The site on this gamma-glutamylcyclotransferase family protein from the PVC group poses a problem of mixed chemistry. It is built mostly from loops, where arginines and acidic side chains lie among aromatic and aliphatic ones, so an antibody Fv meets both kinds of charge as well as nonpolar surface. All structures and binding outcomes described here are predicted by computation, and none is measured in a laboratory.

Target sequence: MTQRLFVYGTLKRGLSRHAALAGQRFLGPGRTQPHYRLYVVADFPGLVRVADGAGRSIRGEVWEVSEACLRRLDEIEGVADALFYRAPVELTPPFDDRPVLAYLYAAPVRRLREFPGDEWPYRSSHPAD

Starting Fv: VH: EVQLVESGGGLVQPGGSLRLSCAASGFTLNHISIHWVRQAPGKGLEWVASIFVSKGVTSYADSVKGRFTISADTSKNTAYLQMNSLRAEDTAVYYCARDGNDRDSDGKLILVTYMAYWGQGTLVTVSS VL: DIQMTQSPSSLSASVGDRVTITCRASQSIEIQLAWYQQKPGKAPKLLIYSADDLQSGVPSRFSGSRSGTDFTLTISSLQPEDFATYYCQQNWDTPYTFGQGTKVEIK

Backbone model:
Amino acid sequence: MTQRLFVYGTLKRGLSRHAALAGQRFLGPGRTQPHYRLYVVADFPGLVRVADGAGRSIRGEVWEVSEACLRRLDEIEGVADALFYRAPVELTPPFDDRPVLAYLYAAPVRRLREFPGDEWPYRSSHPAD
Amino acid sequence: EVQLVESGGGLVQPGGSLRLSCAASGFTLNHISIHWVRQAPGKGLEWVASIFVSKGVTSYADSVKGRFTISADTSKNTAYLQMNSLRAEDTAVYYCARDGNDRDSDGKLILVTYMAYWGQGTLVTVSS
Amino acid sequence: DIQMTQSPSSLSASVGDRVTITCRASQSIEIQLAWYQQKPGKAPKLLIYSADDLQSGVPSRFSGSRSGTDFTLTISSLQPEDFATYYCQQNWDTPYTFGQGTKVEIK
């Protein structure tokens, strides 16, 4: 059994935790609906869902992952300790036709800075597609 | 009760390697950052590397990228700094430090990323 | 890289004096600045975090403030144990740079 996972931080190809997706299937680049904000935590990002009209569209990658991979990722993401939680994420086409999960940041953001770009780790937003 | 003890410093020739250890007690490494900060004799403080242990997220100063590797072993409650291709300018006292991360009364993580607890340092001398 | 510029590099003061030390960031870091105290032969000790929050166990004569990219550490009435070197550090972005330090000496 497999699930779709949107990754937007250190799990992305070429970044420091990408090896945790070894053996999983890359489906393509993805982008959230404009209902999210990305915060800088301890040199990794945390995605937070916010009220409509207050958010941004965040770029990342969509992967097909096994349940075994999700169990490993839950440990890495500190789900048991409420650092992150796994939940559906709202994506734009072509990944809006099936449920896609993401790790959303669960701890307070009031002392964190918002990431200035729309794709970690790039501090400038991409030109419009 | 929080304690950090560095070890593994010593005299090494240029191009050599050392592995520093940072043994933690009074807390577990989960969901905290460990930092290495160095101070050359008579000089100021320089951040070297950090790791957020549970996520394995690492970062490095440009002066050490590709030569130094920070890691942690939660089963031994110990962080490490592997230093390769050492240069004379790496001569310093090396401190490990942890952040002020804690849990609130509801058990939720409170992230305080400033270096709240420090060890006493270990001297590394790179000289022929 | 974010440059952290401290001033002065050193100062001489008497017990009871009000001492101010400044730290300027080369770009906005909002409130993500800490102050540390270091005595000779000892590890640094955190005094102030988030620009103006006093670390537990630090005397209330220490305070921090911010105006834009300018940060100030104030010791309202200098005590004998406050003769040390003080460093600021930003944690806005890697590398987490320190200021060059300010040595506070007895006059």
């Amino acid at each position: 059994m497999t699930q779709r996972l949107f990754v937007y931080g250190t799990l992305k190809r070429g970044l420091s935790r990408h090896a945790a997706l070894a053996g999983q299937r890359f489906l393509g680049p993805g982008r959230t609906q404009p209902h999210y904000r990305l915060y800088v935590v301890a040199d990794f990002p945390g995605l937070v869902r916010v009220a409509d009209g207050a958010g941004r569209s965040i770029r990342g990658e969509v992967w097909e992952v096994s349940e075994a991979c999700l169990r490993r990722l839950d440990e890495i993401e500190g789900v048991a300790d409420a650092l992150f939680y796994r939940a559906p994420v709202e994506l734009t086409p072509p990944f809006d036709d099936r449920p896609v999960l993401a790790y959303l940041y669960a701890a307070p953001v009031r002392r964190l800075r918002e990431f200035p770009g729309d794709e970690w780790p790039y501090r400038s937003s991409h030109p419009a597609d | 009760e929080v304690q950090l003890v560095e070890s593994g410093g010593g005299l090494v020739q240029p191009g050599g390697s050392l592995r520093l250890s940072c043994a933690a007690s009074g807390f577990t490494l989960n969901h905290i950052s460990i930092h290495w900060v160095r101070q050359a004799p008579g000089k100021g403080l320089e951040w070297v590397a950090s790791i957020f242990v549970s996520k394995g997220v690492t970062s490095y100063a440009d002066s050490v990228k590709g030569r130094f590797t920070i890691s942690a072993d939660t089963s031994k409650n110990t962080a490490y700094l592997q230093m390769n291709s050492l240069r004379a300018e790496d001569t310093a006292v090396y401190y490990c430090a942890r952040d002020g991360n804690d849990r609130d009364s509801d058990g939720k993580l409170i992230l305080v990323t400033y270096m709240a607890y420090w060890g006493q340092g270990t001297l590394v001398t790179v000289s022929s | 890289d974010i440059q952290m510029t401290q001033s002065p590099s050193s100062l001489s003061a008497s017990v009871g004096d009000r001492v101010t030390i400044t730290c300027r960031a080369s770009q906005s870091i909002e409130i993500q600045l800490a102050w540390y105290q270091q005595k000779p032969g000892k590890a640094p000790k955190l005094l102030i975090y988030s620009a103006d929050d006093l670390q537990s166990g630090v005397p209330s004569r220490f305070s921090g403030s911010r105006s834009g990219t300018d940060f100030t550490l104030t010791i309202s009435s200098l005590q004998p144990e406050d003769f040390a070197t003080y460093y600021c550090q930003q944690n806005w972005d890697t590398p987490y740079t320190f200021g060059q330090g300010t040595k506070v000496e007895i006059k």

Numbering is sequential along each chain. Antibody residues are marked heavy or light, and all others belong to the target. The starting Fv serves as the current lead until a variant outranks it.

## Round 1: heavy 55

The swap is K to V at heavy position 55, in CDR-H2. The lysine forms a salt bridge with E77, rests against F44 and L83, and hydrogen bonds through its backbone to R17.

The variant ranks far lower and is dropped. No reliable bound arrangement emerges, plausibly because valine has neither the reach nor the charge to pair with E77.

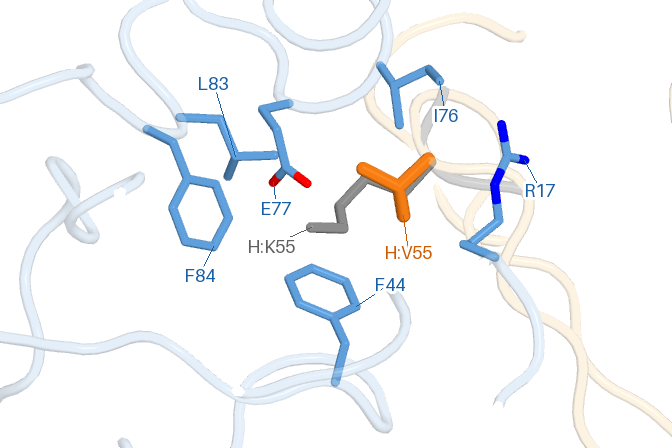
K (gray) to V (orange) at heavy position 55, overlaid on the earlier pose, with target R17, F44, E77 and L83 in blue. Only one of the repeated predictions is pictured each time, with dashes for its possible hydrogen bonds; the text goes by what most predictions agree on, which may be fewer bonds.

## Round 2: heavy 57

Nearby, V to Y at heavy position 57 replaces a side chain that lies against D43 and F44.

Predicted binding is much worse, and valine stays. The antibody cannot be placed with confidence, which suggests that the large ring does not fit where the compact valine does.

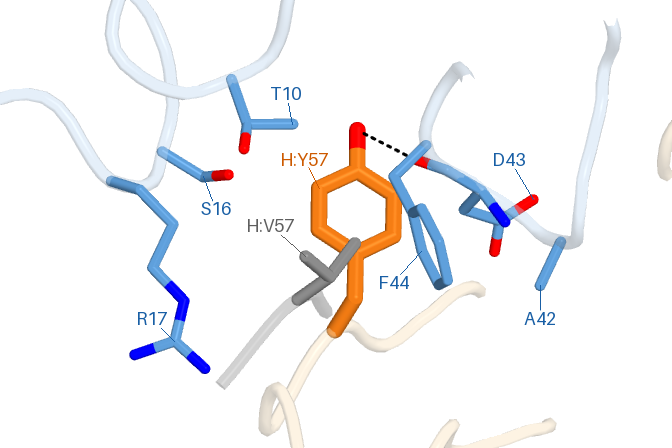
V to Y at heavy position 57, with target R17, A42, D43 and F44.

## Round 3: heavy 109 and light 50

This round pairs L to S at heavy position 109, in CDR-H3, with S to D at light position 50, in CDR-L2. The leucine contacts L83, while the original serine only grazes R111.

The pair underperforms badly in silico and is discarded. There is no dependable pose to inspect. Losing the nonpolar contact with L83 is a possible cause, but neither swap is tested alone.

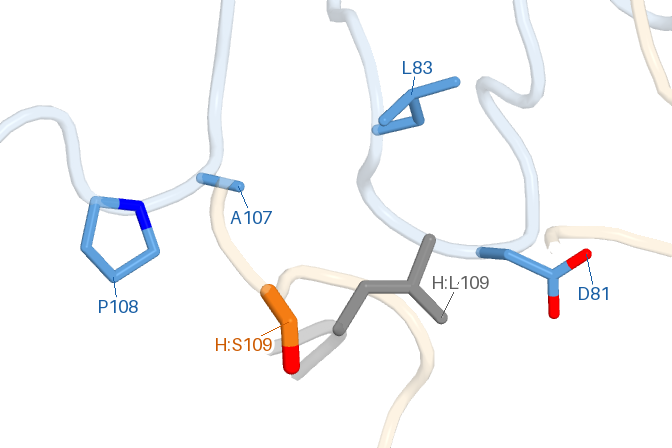
L to S at heavy position 109, overlaid on the earlier pose, with target D81, L83, A107 and P108.

## Round 4: light 92

In CDR-L3, the swap is W to E at light position 92. The tryptophan lies against R113 and hydrogen bonds to it through its own backbone.

This design ranks far below the current lead and is set aside, with no convincing pose. Glutamate could in principle pair with arginine, but charge apparently cannot replace the broad surface of the indole ring.

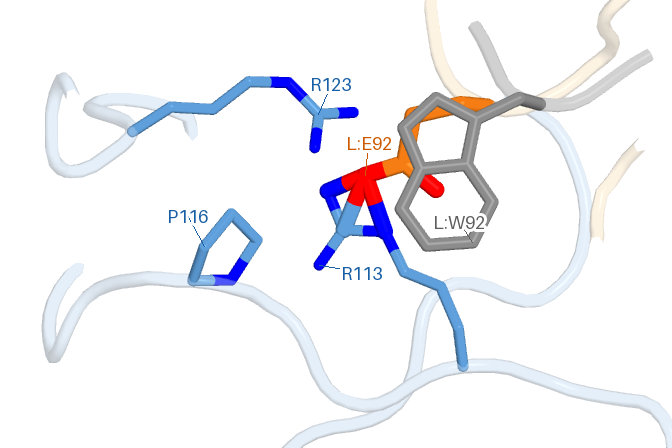
W to E at light position 92, with target R113, P116 and R123.

## Round 5: heavy 110

I to L at heavy position 110 moves the branch point of a CDR-H3 side chain that sits against P108.

The ranking is essentially unchanged, so the current lead keeps isoleucine. Leucine only brushes P108, suggesting that close packing here contributes little.

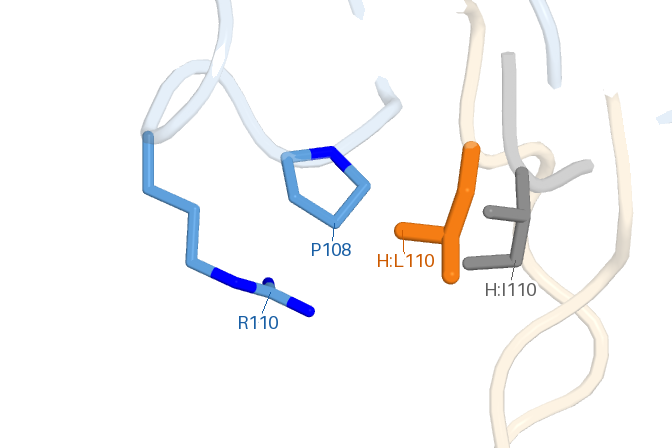
I to L at heavy position 110, with target P108 and R110.

## Round 6: heavy 56 and light 93

G to L at heavy position 56, in CDR-H2, accompanies D to E at light position 93, in CDR-L3. The glycine hardly reaches R17, and the aspartate forms salt bridges with R113 and R123.

The variant is predicted to bind far better and becomes the current lead. Heavy L56 rests against R17 and makes a backbone hydrogen bond to S16, while light E93 keeps both salt bridges and adds packing against R113. The backbone hydrogen bond of heavy K55 moves from R17 to S16, heavy S54 gains one to R17, and heavy S59 bonds to D43. Packing is lost between heavy H31 and D81 and between heavy L111 and Y105. A better-seated CDR-H2 and the longer reach of glutamate may both help, but their shares cannot be separated.

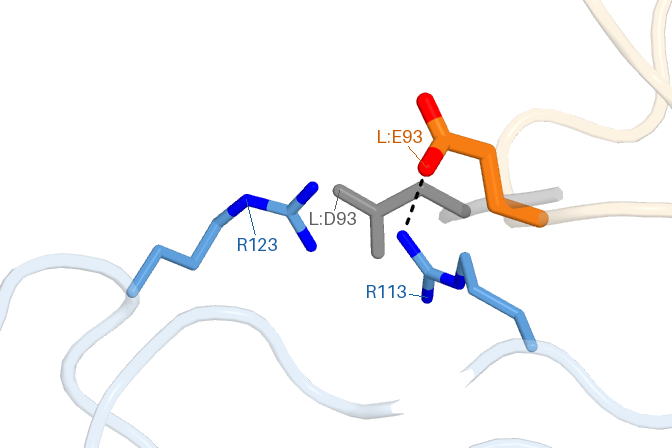
D to E at light position 93, with target R113 and R123.

## Round 7: heavy 108 and light 92

The swaps are K to N at heavy position 108, in CDR-H3, and W to Y at light position 92. The lysine touches A82 and hydrogen bonds to the backbone of A106, and the tryptophan lies against R113.

Together they rank much lower, and neither is kept. Tyrosine still meets R113, but asparagine contacts P108 in place of the lysine's partners, and the hydrogen bonds newly made by heavy S54, heavy K55 and heavy S59 disappear. Either the shorter side chain or the smaller ring could be responsible.

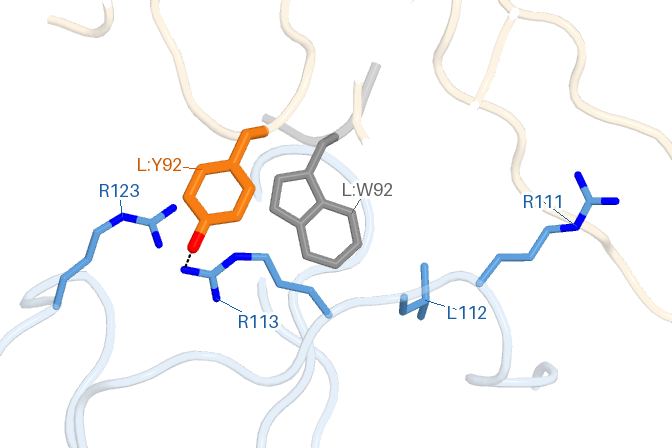
W to Y at light position 92, with target R111, L112, R113 and R123.

## Round 8: heavy 53

V to P at heavy position 53 alters a CDR-H2 residue with no consistent target contact.

The variant outperforms the current lead in silico and replaces it. Proline makes no lasting contact either, and heavy S59 loses its bond to D43 while heavy L111 loses contact with V41. The contacts do not explain the gain, though proline may restrict the loop to a useful shape.

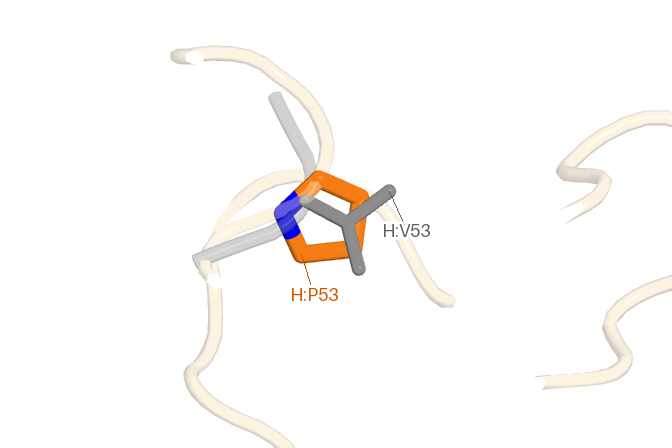
V to P at heavy position 53, with no target residue close enough to show.

## Round 9: light 32

In CDR-L1, the swap is Q to H at light position 32. The glutamine hydrogen bonds to the backbone of R111.

This design ranks higher, and histidine is carried forward. Its ring settles against L112 and R113, and that packing seems to be worth more than the hydrogen bond it replaces.

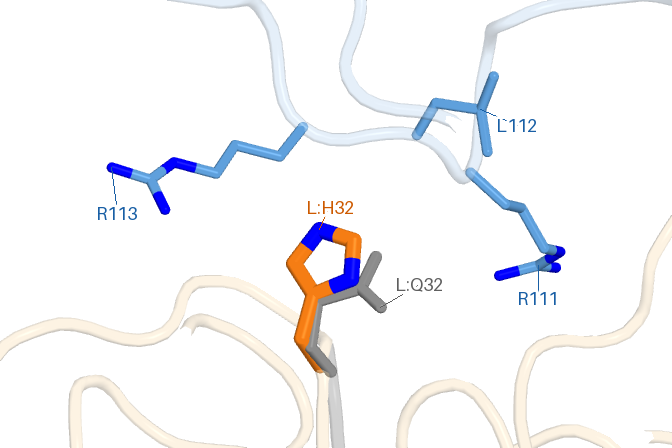
Q to H at light position 32, with target R111, L112 and R113.

## Round 10: heavy 103 and light 31

R to N at heavy position 103, in CDR-H3, comes with I to L at light position 31, in CDR-L1. The arginine forms a salt bridge with D81 and hydrogen bonds to its backbone, whereas the isoleucine only skims R111.

Predicted binding falls sharply, so both swaps are dropped. Neither new residue holds a target contact, and the pose shifts, with heavy K108 leaving A82 and heavy L109 losing its packing against D81 and L83. The missing charge pair is the likelier cause, although it is not isolated.

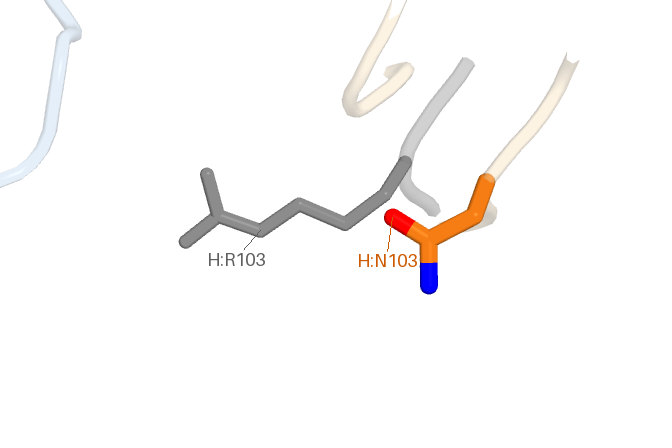
R to N at heavy position 103, with the earlier antibody overlaid on the new pose and no target residue near enough to draw.

## Round 11: heavy 33

S to P at heavy position 33 changes a CDR-H1 residue in marginal contact with A42.

The design underperforms by a wide margin in silico, and serine remains. Proline has no regular partner, and packing is lost between heavy K55 and T10, heavy K108 and A82, and heavy L109 and D81. Its rigid backbone may disturb the neighboring loops.

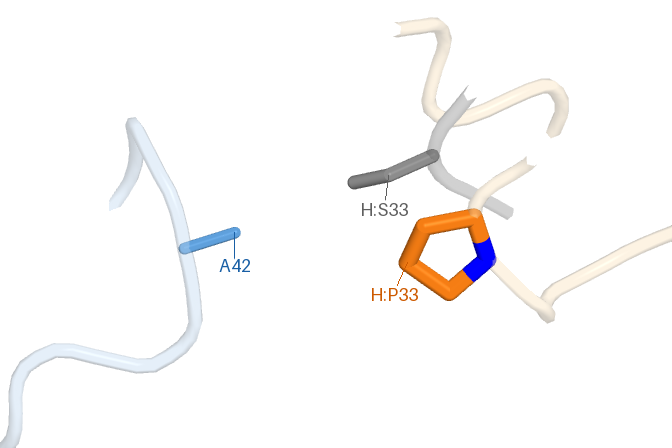
S to P at heavy position 33, with target A42.

## Round 12: heavy 55

The swap is K to S at heavy position 55. In the current lead, the lysine lies against T10 and F44, pairs with E77, and bonds through its backbone to S16.

Serine ranks far lower and is rejected, with no trustworthy pose. A small polar residue thus fares like the nonpolar valine, pointing to a need for lysine's length, its charge or both.

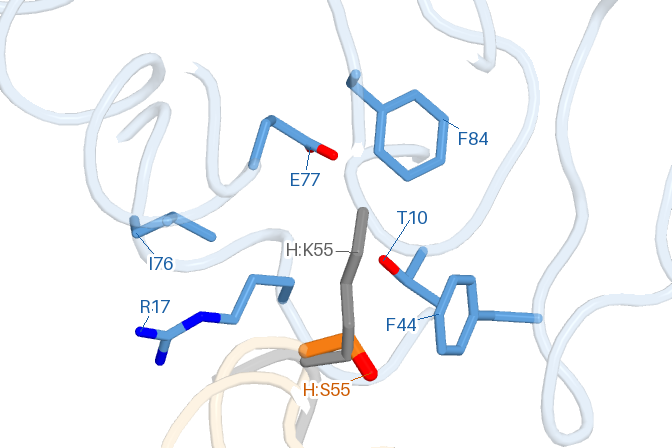
K to S at heavy position 55, with target T10, R17, F44 and E77.

## Round 13: heavy 107

G to M at heavy position 107 adds a side chain where CDR-H3 only just meets A82.

The variant is predicted to bind much worse, so glycine stays. Methionine finds no stable partner, and the contacts do not account for the drop. The loop may need a backbone conformation that favors glycine.

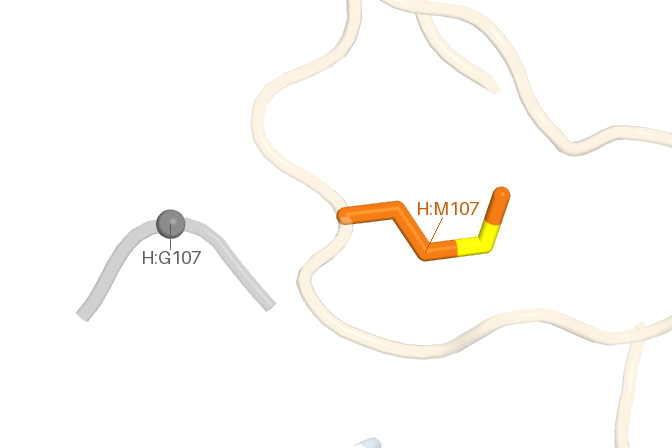
G to M at heavy position 107, with the earlier antibody overlaid on the new pose and no target residue within drawing range.

## Round 14: heavy 54

In CDR-H2, S to Y at heavy position 54 enlarges a residue whose backbone hydrogen bonds to R17.

The result ranks far below the current lead and is not kept. The bond to R17 survives, but heavy H31 trades its hydrogen bond to the E75 backbone for contact with D81. Heavy L109 loses its packing against D81, and light H32 leaves L112. The bulky ring may be unsettling the wider interface.

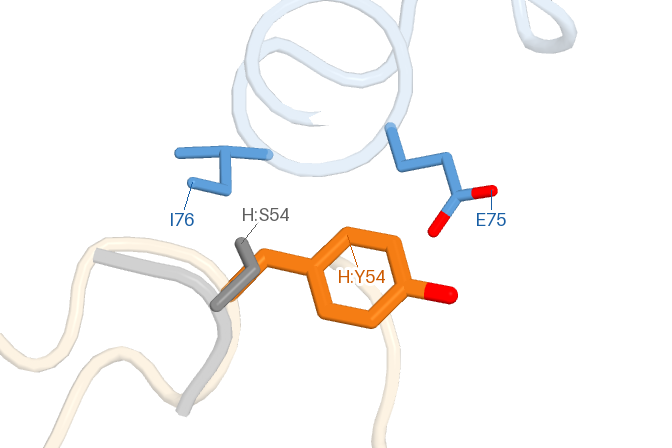
S to Y at heavy position 54, with target E75 and I76.

## The best design

The overall best is the lead from round 9, which ranks far higher than the start and has a confidently predicted interface. It carries V to P at heavy position 53, G to L at heavy position 56, Q to H at light position 32 and D to E at light position 93.

Final Fv: VH: EVQLVESGGGLVQPGGSLRLSCAASGFTLNHISIHWVRQAPGKGLEWVASIFPSKLVTSYADSVKGRFTISADTSKNTAYLQMNSLRAEDTAVYYCARDGNDRDSDGKLILVTYMAYWGQGTLVTVSS VL: DIQMTQSPSSLSASVGDRVTITCRASQSIEIHLAWYQQKPGKAPKLLIYSADDLQSGVPSRFSGSRSGTDFTLTISSLQPEDFATYYCQQNWETPYTFGQGTKVEIK

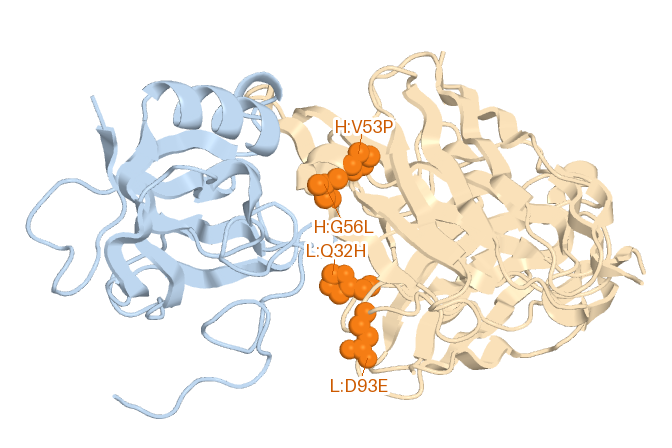
The final complex, with the target in pale blue, the antibody in pale orange and side chains that differ from the start as orange spheres.

## What this target wants from a binder

In CDR-H2, the predictions favor a long, positive side chain at heavy 55 to reach E77, with aromatic heavy F52 and compact heavy V57 against F44. They also favor a small residue at heavy 54 and proline at heavy 53. Leucine at heavy 56, against R17, is supported only jointly with glutamate at light 93.

In CDR-H3, the favored design pairs heavy R103 with D81, extends heavy K108 to the A106 backbone, and covers L83 with heavy L109 and heavy L111. The evidence for heavy 103, 108 and 109 comes from paired swaps, so their individual weights are uncertain. Heavy 110 accepts isoleucine or leucine.

The light chain meets the target's arginines with both acids and rings. In the final model, light D53 pairs with R111 and light E93 with R123, while light H32 and light W92 lie against R113.

The predictions argue against short, neutral residues at heavy 55, tyrosine at heavy 54 or 57, and glutamate in place of the ring at light 92. They also disfavor proline at heavy 33 and methionine at heavy 107, so a position with little target contact is not necessarily free to change.